# Side-chain swaps in a minibinder against CpaE

A phenylalanine on one of the target's strands, ringed by hydrophobic binder side chains, is the landmark of this site. The target is the pilus assembly protein CpaE from Chloroflexota, possibly a single domain of it, and the binder is an 83-residue minibinder. All structures and binding outcomes here were computed, not measured.

Target sequence: MIPLSLAQQLKSAGLIWRTNNYDFFAIPERGLDDRVFVLADMMAYTELVQGWPVVAFHGTAEWALDYILTSEVVWVPTEEQLRLALLEQLRAAGDEAEFSLEAGAEGYRLIIPGHGEPLFIAAPTAGEAYGQALLHLLRQP

Starting binder: SKKVKFLELIEEHDSILKDKDGNEVPVELYLFKNTDEDGKERLMIMIFDVEKGQLPAYPKIYDSPEKARKIFEELKKGNFILQ

The predicted pose of the binder on its target:
């Protein structure tokens, strides 16, 4: 699982959580630092509650509704979700999305050839490599 | 009103499992817990193939926390054959 600090940076850079079943998330403030949760046995939607953007959690008819402000919840993407988000971001740039990931004894190196200048990311895990690359792209004007 | 309690990650572990053909499969293991308002615990195991992603048969919720923990310990040891 990627570090929570990277997940928070991705959110701050504009990564949008479109909630799906079995997604991981955190609520880093409110005494829940470093605690990770999973969406299971419930549905989650982005809604407005009295004009406030929230993630609302719905169970069966027997469950109470609950919600958390979108400003307080952090999606913790999986390696596959980060890889797909990276590909989506590259395609949005108008180029064919392509990259290579090299595994070695000391970690991973991600290479994105780009249009003109290549991007190189080194990380201890593939998920962090994808996450760091995605963060770089989301921070571009 | 009744508050929905989330399943919380309580343990993660990297392991190597074998498939039915004897191939080694590097995996990430996740153990989640929820405690309902009556104090009953549920555990869920998720398994991610490092290359292929989440195994469809895992997420798996267990009626017995003791059974789930036993299965998770066997998974950590690699004593599990992927179907």
């Amino acid at each position: 699982m990627i570090p929570l600090s990277l997940a928070q940076q991705l959110k701050s850079a504009g990564l949008i959580w479109r909630t799906n079943n079995y997604d991981f998330f955190a609520i880093p403030e409110r005494g829940l630092d470093d605690r990770v949760f999973v969406l299971a046995d419930m549905m989650a939607y982005t809604e407005l509650v009295q004009g406030w953007p929230v993630v609302a959690f719905h169970g069966t008819a027997e469950w109470a509704l609950d919600y958390i402000l979108t400003s307080e919840v952090v999606w913790v993407p999986t390696e596959e979700q980060l890889r797909l988000a990276l590909l989506e971001q590259l395609r949005a740039a108008g180029d064919e999305a392509e990259f290579s990931l090299e595994a070695g004894a000391e970690g991973y190196r991600l290479i994105i050839p780009g249009h003109g200048e290549p991007l190189f990311i080194a990380a201890p895990t593939a998920g962090e490599a994808y996450g760091q690359a995605l963060l770089h792209l989301l921070r571009q004007p | 009103s009744k508050k929905v309690k989330f399943l919380e990650l309580i343990e993660e572990h990297d392991s190597i499992l074998k498939d039915k053909d004897g191939n080694e499969v590097p995996v990430e293991l996740y153990l989640f817990k929820n405690t309902d308002e009556d104090g009953k615990e549920r555990l869920m195991i998720m398994i991610f193939d490092v290359e292929k992603g989440q195994l469809p048969a895992y997420p798996k919720i267990y009626d017995s926390p003791e059974k789930a923990r036993k299965i998770f310990e066997e998974l950590k040891k690699g004593n599990f054959i992927l179907q």

Each candidate added a pair of swaps to the best design so far and was compared with it.

## The binder's opening loop and neighboring strands

The first candidate was K2R+F6H. Binder K2 had rested against target A64, and F6 among target F25, F37, M42, F57 and I68. The modelled interface deteriorated sharply, leaving no reliable placement for the binder. Histidine is smaller and more polar than phenylalanine and probably suited that greasy pocket poorly, though K2R may have contributed.

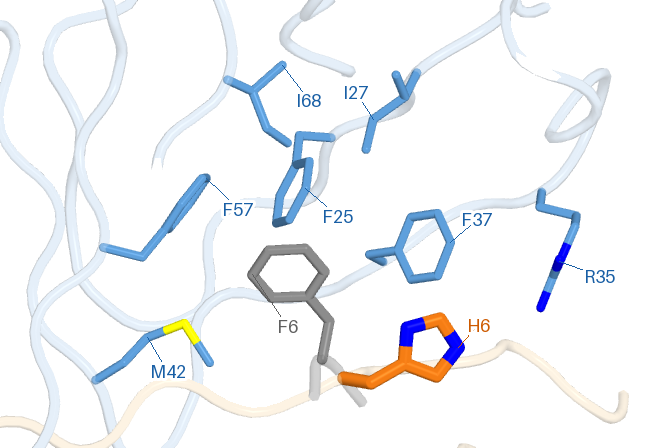
F6H laid onto the earlier pose, with the old side chain gray, the new one orange and target residues, including F25, F37 and F57, blue. These views use one predicted model apiece and draw its polar contacts as dashes; a bond that most other predictions lack is treated as absent in the text.

Y30E+F48L changed binder residues that both lay against target F24, the landmark phenylalanine. Y30 also touched target M1 and hydrogen-bonded to its backbone, while F48 reached target T78. The pair was predicted to be strongly deleterious, and no trustworthy pose emerged. Stripping aromatic cover from F24 and bringing a charge close were plausible causes.

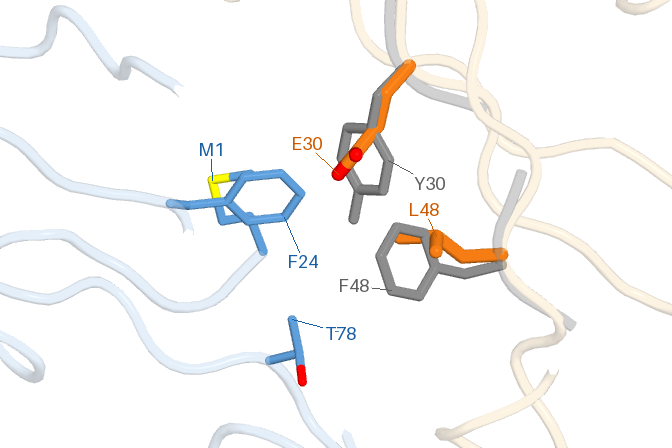
Y30E+F48L laid onto the earlier pose, near target M1, F24 and T78.

In L7V+I61F, binder L7 had contacted target V38 and formed a backbone hydrogen bond with it, whereas I61 only grazed target D41. This candidate was predicted to bind far more weakly, with its position unresolved. Valine keeps the same backbone, so side-chain fit may have mattered, but neither swap could be singled out.

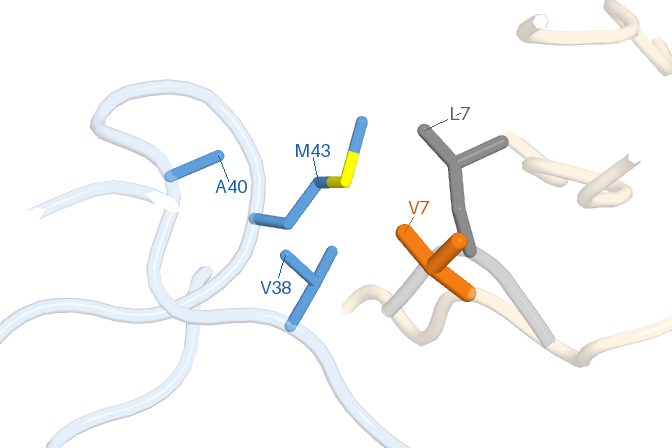
L7V beside target V38, A40 and M43.

Y30R+R42E replaced the binder tyrosine lying on target M1 and F24, along with the arginine salt-bridged to target D41. The swaps were expected to hurt badly, and the model could not settle on a complex. Glutamate would repel D41, and charge of either sign seemed a poor substitute for the ring at binder position 30.

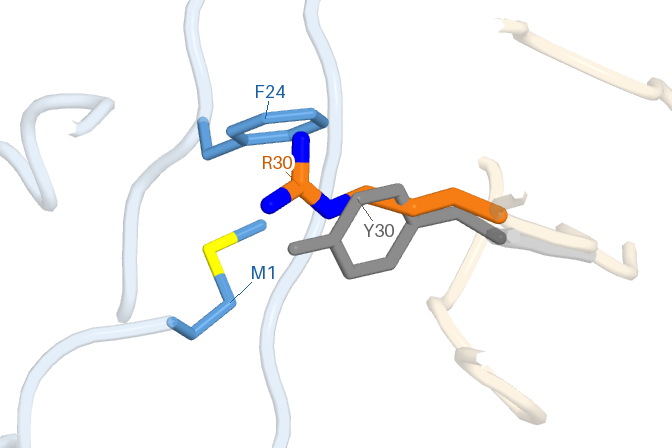
Y30R near target M1 and F24.

Next came L9F+M46I. Binder L9 had sat against target M1 and V36, pairing with the V36 backbone, and M46 had touched target Y22 and F24. The modelled interface deteriorated greatly and its geometry became uncertain. Both replacements were hydrophobic, which suggested that shape mattered too.

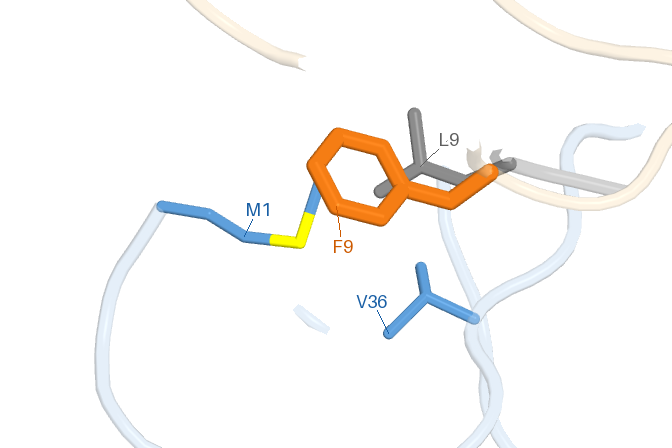
L9F next to target M1 and V36.

F6S+L9K altered the binder's ring in the pocket around target F37 and its leucine on target M1 and V36. Much weaker binding was predicted, with no dependable pose. Serine would leave the pocket largely empty, and lysine would bring charge to a nonpolar surface.

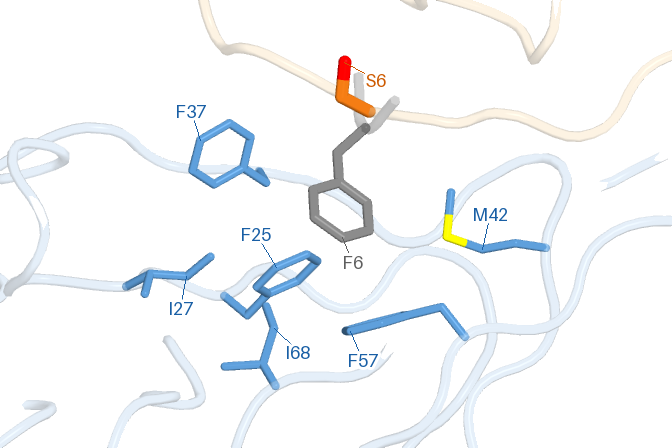
F6S laid onto the earlier pose, among target F25, I27, F37, M42, F57 and I68.

## Around target D41 and Y22

In R42Y+V50I, the original binder residues were the salt-bridge partner of target D41 and a valine that just brushed target E79. The combination was predicted to be deleterious. Y42 found no lasting partner, and I50 remained marginal. The binder shifted, forming a backbone hydrogen bond from its K5 to target A40 and easing its E28 away from target E79, but this apparently did not offset the lost salt bridge.

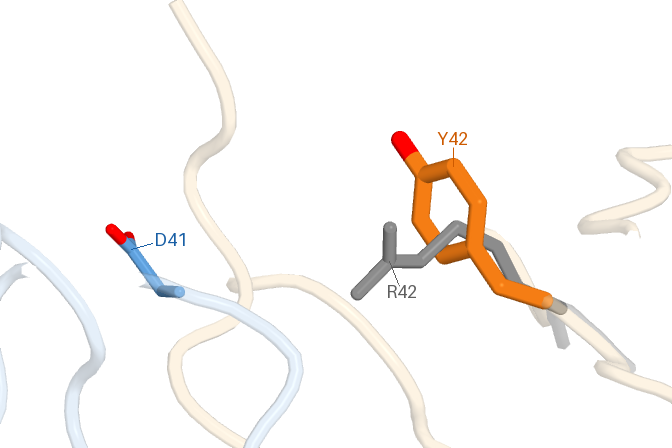
R42Y near target D41.

V50N+I61Y changed binder residues that had only skimmed target E79 and D41, respectively. The modelled interface improved, and this became the best design so far. N50 still made little contact, but Y61 lay against D41 and hydrogen-bonded to it, as suits a hydroxyl facing a carboxylate. Elsewhere, binder M46 reached target V38, Q54 met target Y22 and the E51 backbone bonded to target R83, while binder M44 lost its packing. Y61 offered the most direct explanation, although it was not tested alone.

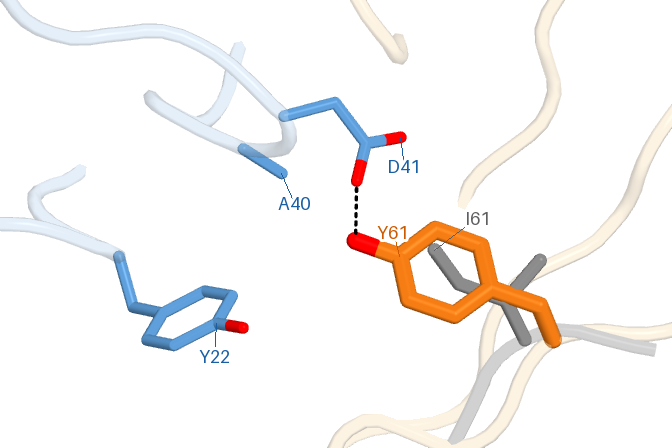
I61Y with target Y22, A40 and D41.

R42I+Q54R replaced the binder's salt-bridging arginine opposite target D41 and the glutamine newly resting on target Y22. The candidate was predicted to bind more weakly. R54 kept the contact with Y22, but I42 made no stable contact, again pointing to the missing charge pair.

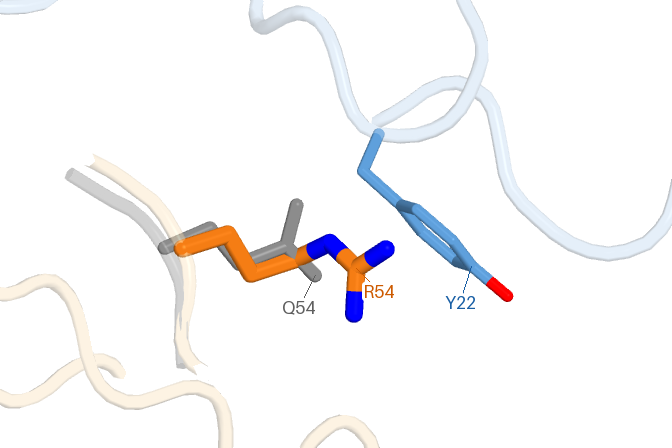
Q54R beside target Y22.

For G53H+Y61H, binder G53 had been at the fringe of target E80, and Y61 had both leaned on and bonded to target D41. These swaps were expected to hurt. H53 made a backbone hydrogen bond to E80, and binder M44 regained target A40. H61 preserved the bond to D41 but not the packing, so the smaller ring may have covered too little.

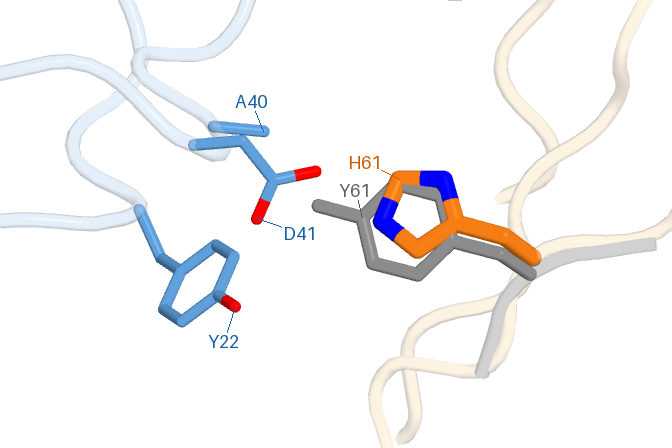
Y61H near target Y22, A40 and D41.

## The strands and loops facing target R35, V36 and D41

E8K+L9Y changed adjacent residues on the binder's first strand. E8 had lain against target R35 and F37, forming a salt bridge with R35, and L9 had contacted target M1 and V36. The prediction was strongly deleterious and gave no credible binding arrangement. Lysine would repel R35, and tyrosine may have fitted the leucine's space badly.

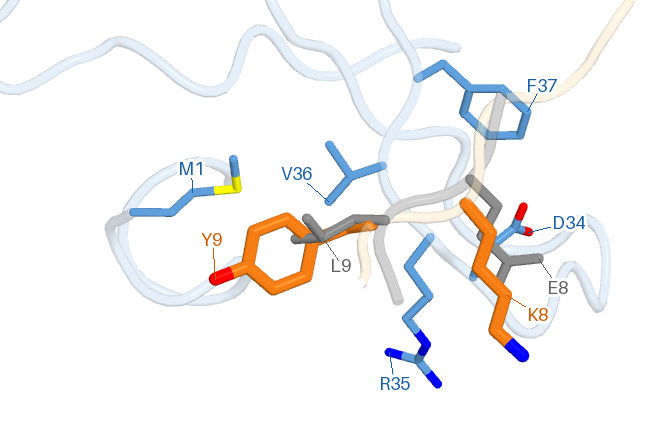
E8K+L9Y facing target M1, D34, R35, V36 and F37.

R42M+Y61F altered the binder's salt bridge and hydrogen bond to target D41 together. The modelled interface deteriorated. Binder M42 had no consistent partner, and F61 touched target A40 and D41 but lacked a hydroxyl to bond with. Binder M46 also left target V38, and Q54 left target Y22. Depriving the aspartate of these polar partners was the likely cost.

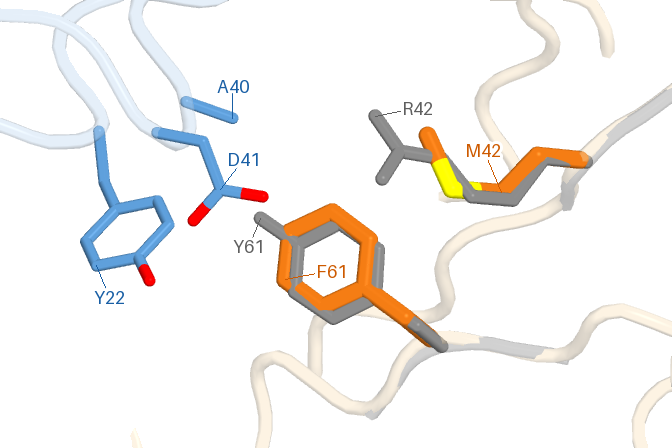
Y61F+R42M around target Y22, A40 and D41.

## Toward the target helix bearing E79 and R83

L9V+E28R replaced the binder leucine on target M1 and V36 and a glutamate that sat near the like-charged target E79. Predicted binding was far weaker. V9 kept its backbone bond and contact with V36 but traded M1 for target F24, which binder M46 no longer touched. R28 merely grazed M1 and formed no salt bridge with E79. Disturbed packing perhaps outweighed any relief from repulsion.

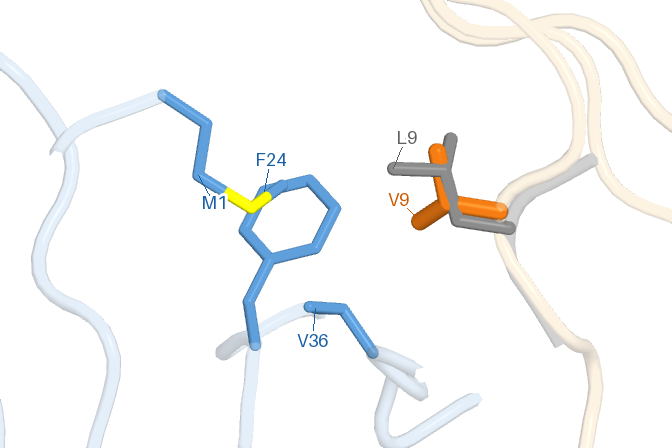
L9V among target M1, F24 and V36.

E28F+E51F changed that same binder glutamate near target E79, plus another whose backbone bonded to target R83. The pair was predicted to be beneficial and was carried forward with V50N+I61Y. F28 lay against E79, while F51 kept the backbone bond and added side-chain contact with R83. Removing the repulsion and laying rings along these long side chains could both have helped, and their shares could not be separated.

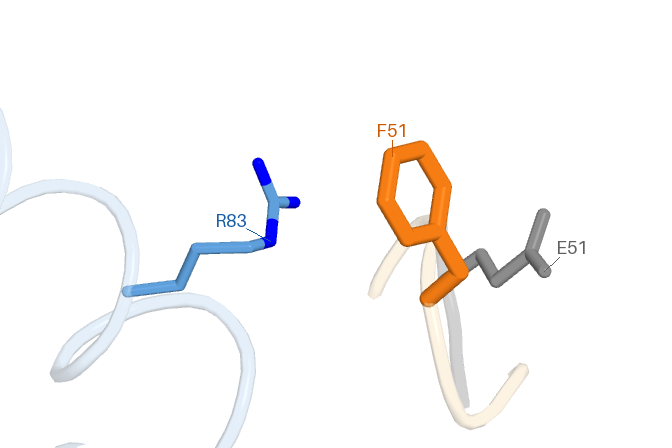
E51F beside target R83.

## The central patch and its flanks

E8W+Q54W put tryptophans where the binder had salt-bridged to target R35 and touched target Y22. The modelled interface deteriorated markedly. W8 still contacted target R35 and F37 but could not pair charges. W54 reached target Y22 and F24, and binder F48 gained target E80. Meanwhile, binder F28, R42 and M46 lost their interactions with target E79, D41 and F24, respectively, suggesting that the added bulk disturbed the wider fit.

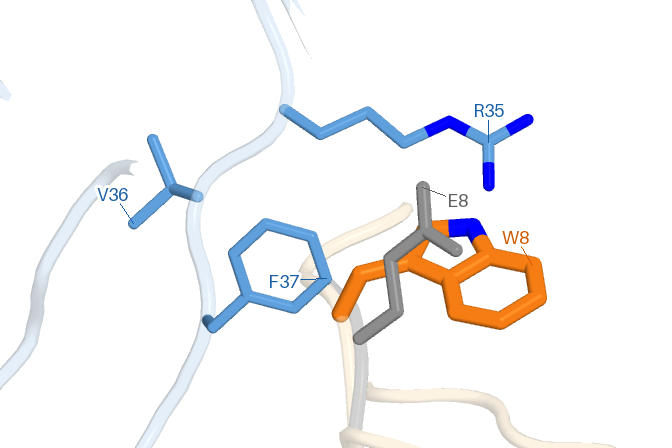
W8, from the E8W swap, against target R35, V36 and F37.

In F48Y+P59R, binder F48 had bridged target F24 and T78, and P59 had rested on target Y22. The result was expected to hurt substantially. Y48 bonded to the Y22 backbone and kept F24 but left T78. R59 hydrogen-bonded to Y22 and formed a salt bridge with target D41, and binder L55 and P56 also met Y22. However, binder R42 lost its own salt bridge, M46 left F24 and F51 lost its bond to target R83. The new interactions seemed to displace established ones.

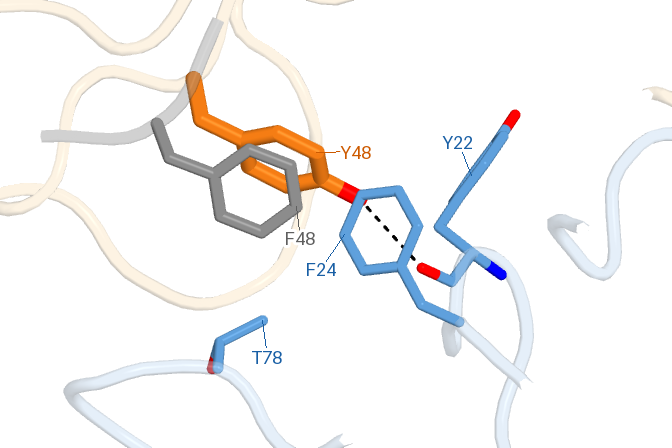
F48Y near target Y22, F24 and T78.

L7Y+F48Q changed the binder leucine on target V38 and the phenylalanine on target F24 and T78. Weaker binding was predicted. Y7 retained the backbone bond without the side-chain packing, and Q48 hardly reached either former partner. Binder F51 and Q54 also came away from target R83 and Y22. Lost nonpolar contact was a reasonable explanation.

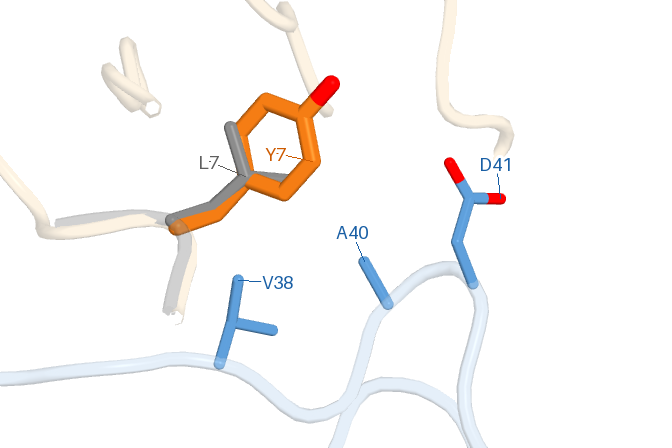
L7Y beside target V38, A40 and D41.

L9I+K52Y swapped the binder leucine on target M1 and V36 and a lysine at the edge of target E80. The changes were predicted to be severely deleterious, and the binder could not be placed with confidence. No contacts were available to explain this, though isoleucine, like valine, branches nearer the backbone than leucine does.

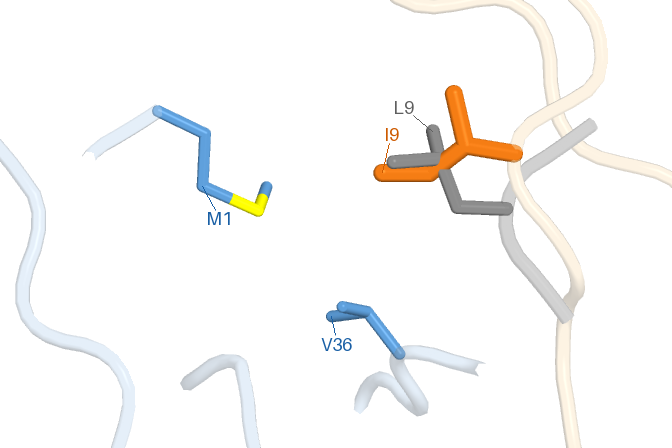
L9I near target M1 and V36.

## What the target asks of a binder

The best design overall carried E28F+V50N+E51F+I61Y. Its interface was confidently modelled and its predicted binding far better than at the start.

Final binder: SKKVKFLELIEEHDSILKDKDGNEVPVFLYLFKNTDEDGKERLMIMIFDNFKGQLPAYPKYYDSPEKARKIFEELKKGNFILQ

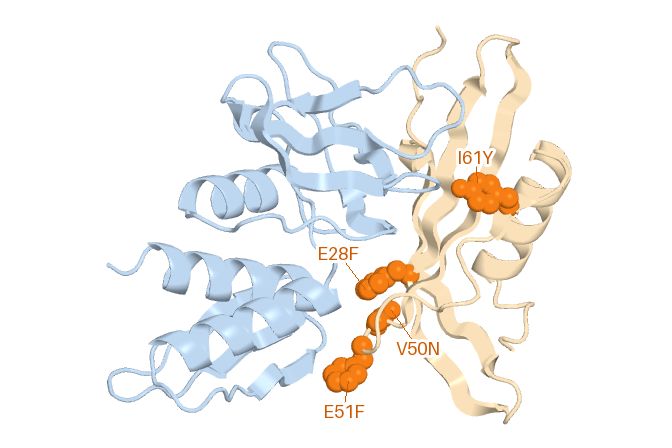
The final complex, with the target pale blue, the binder pale orange and side chains that differ from the start as orange spheres.

Because swaps came in pairs, single-position preferences remain inferences. The predictions favor keeping the hydrophobic center: binder F6 in the pocket around target F37, and Y30, F32, M46 and F48 around target F24. They also favor leucines at binder positions 7 and 9, whose backbones pair with target V38 and V36. Every candidate that replaced L9 fared far worse, even with a similar residue.

At the rim, the predictions favor binder E8 opposite target R35, and both R42 and the hydroxyl-bearing ring of Y61 at target D41. Phenylalanines at binder positions 28 and 51 appear to suit target E79 and R83. They argue against polar or charged replacements in the center, like charges facing each other, and new contacts that displace existing salt bridges or packing.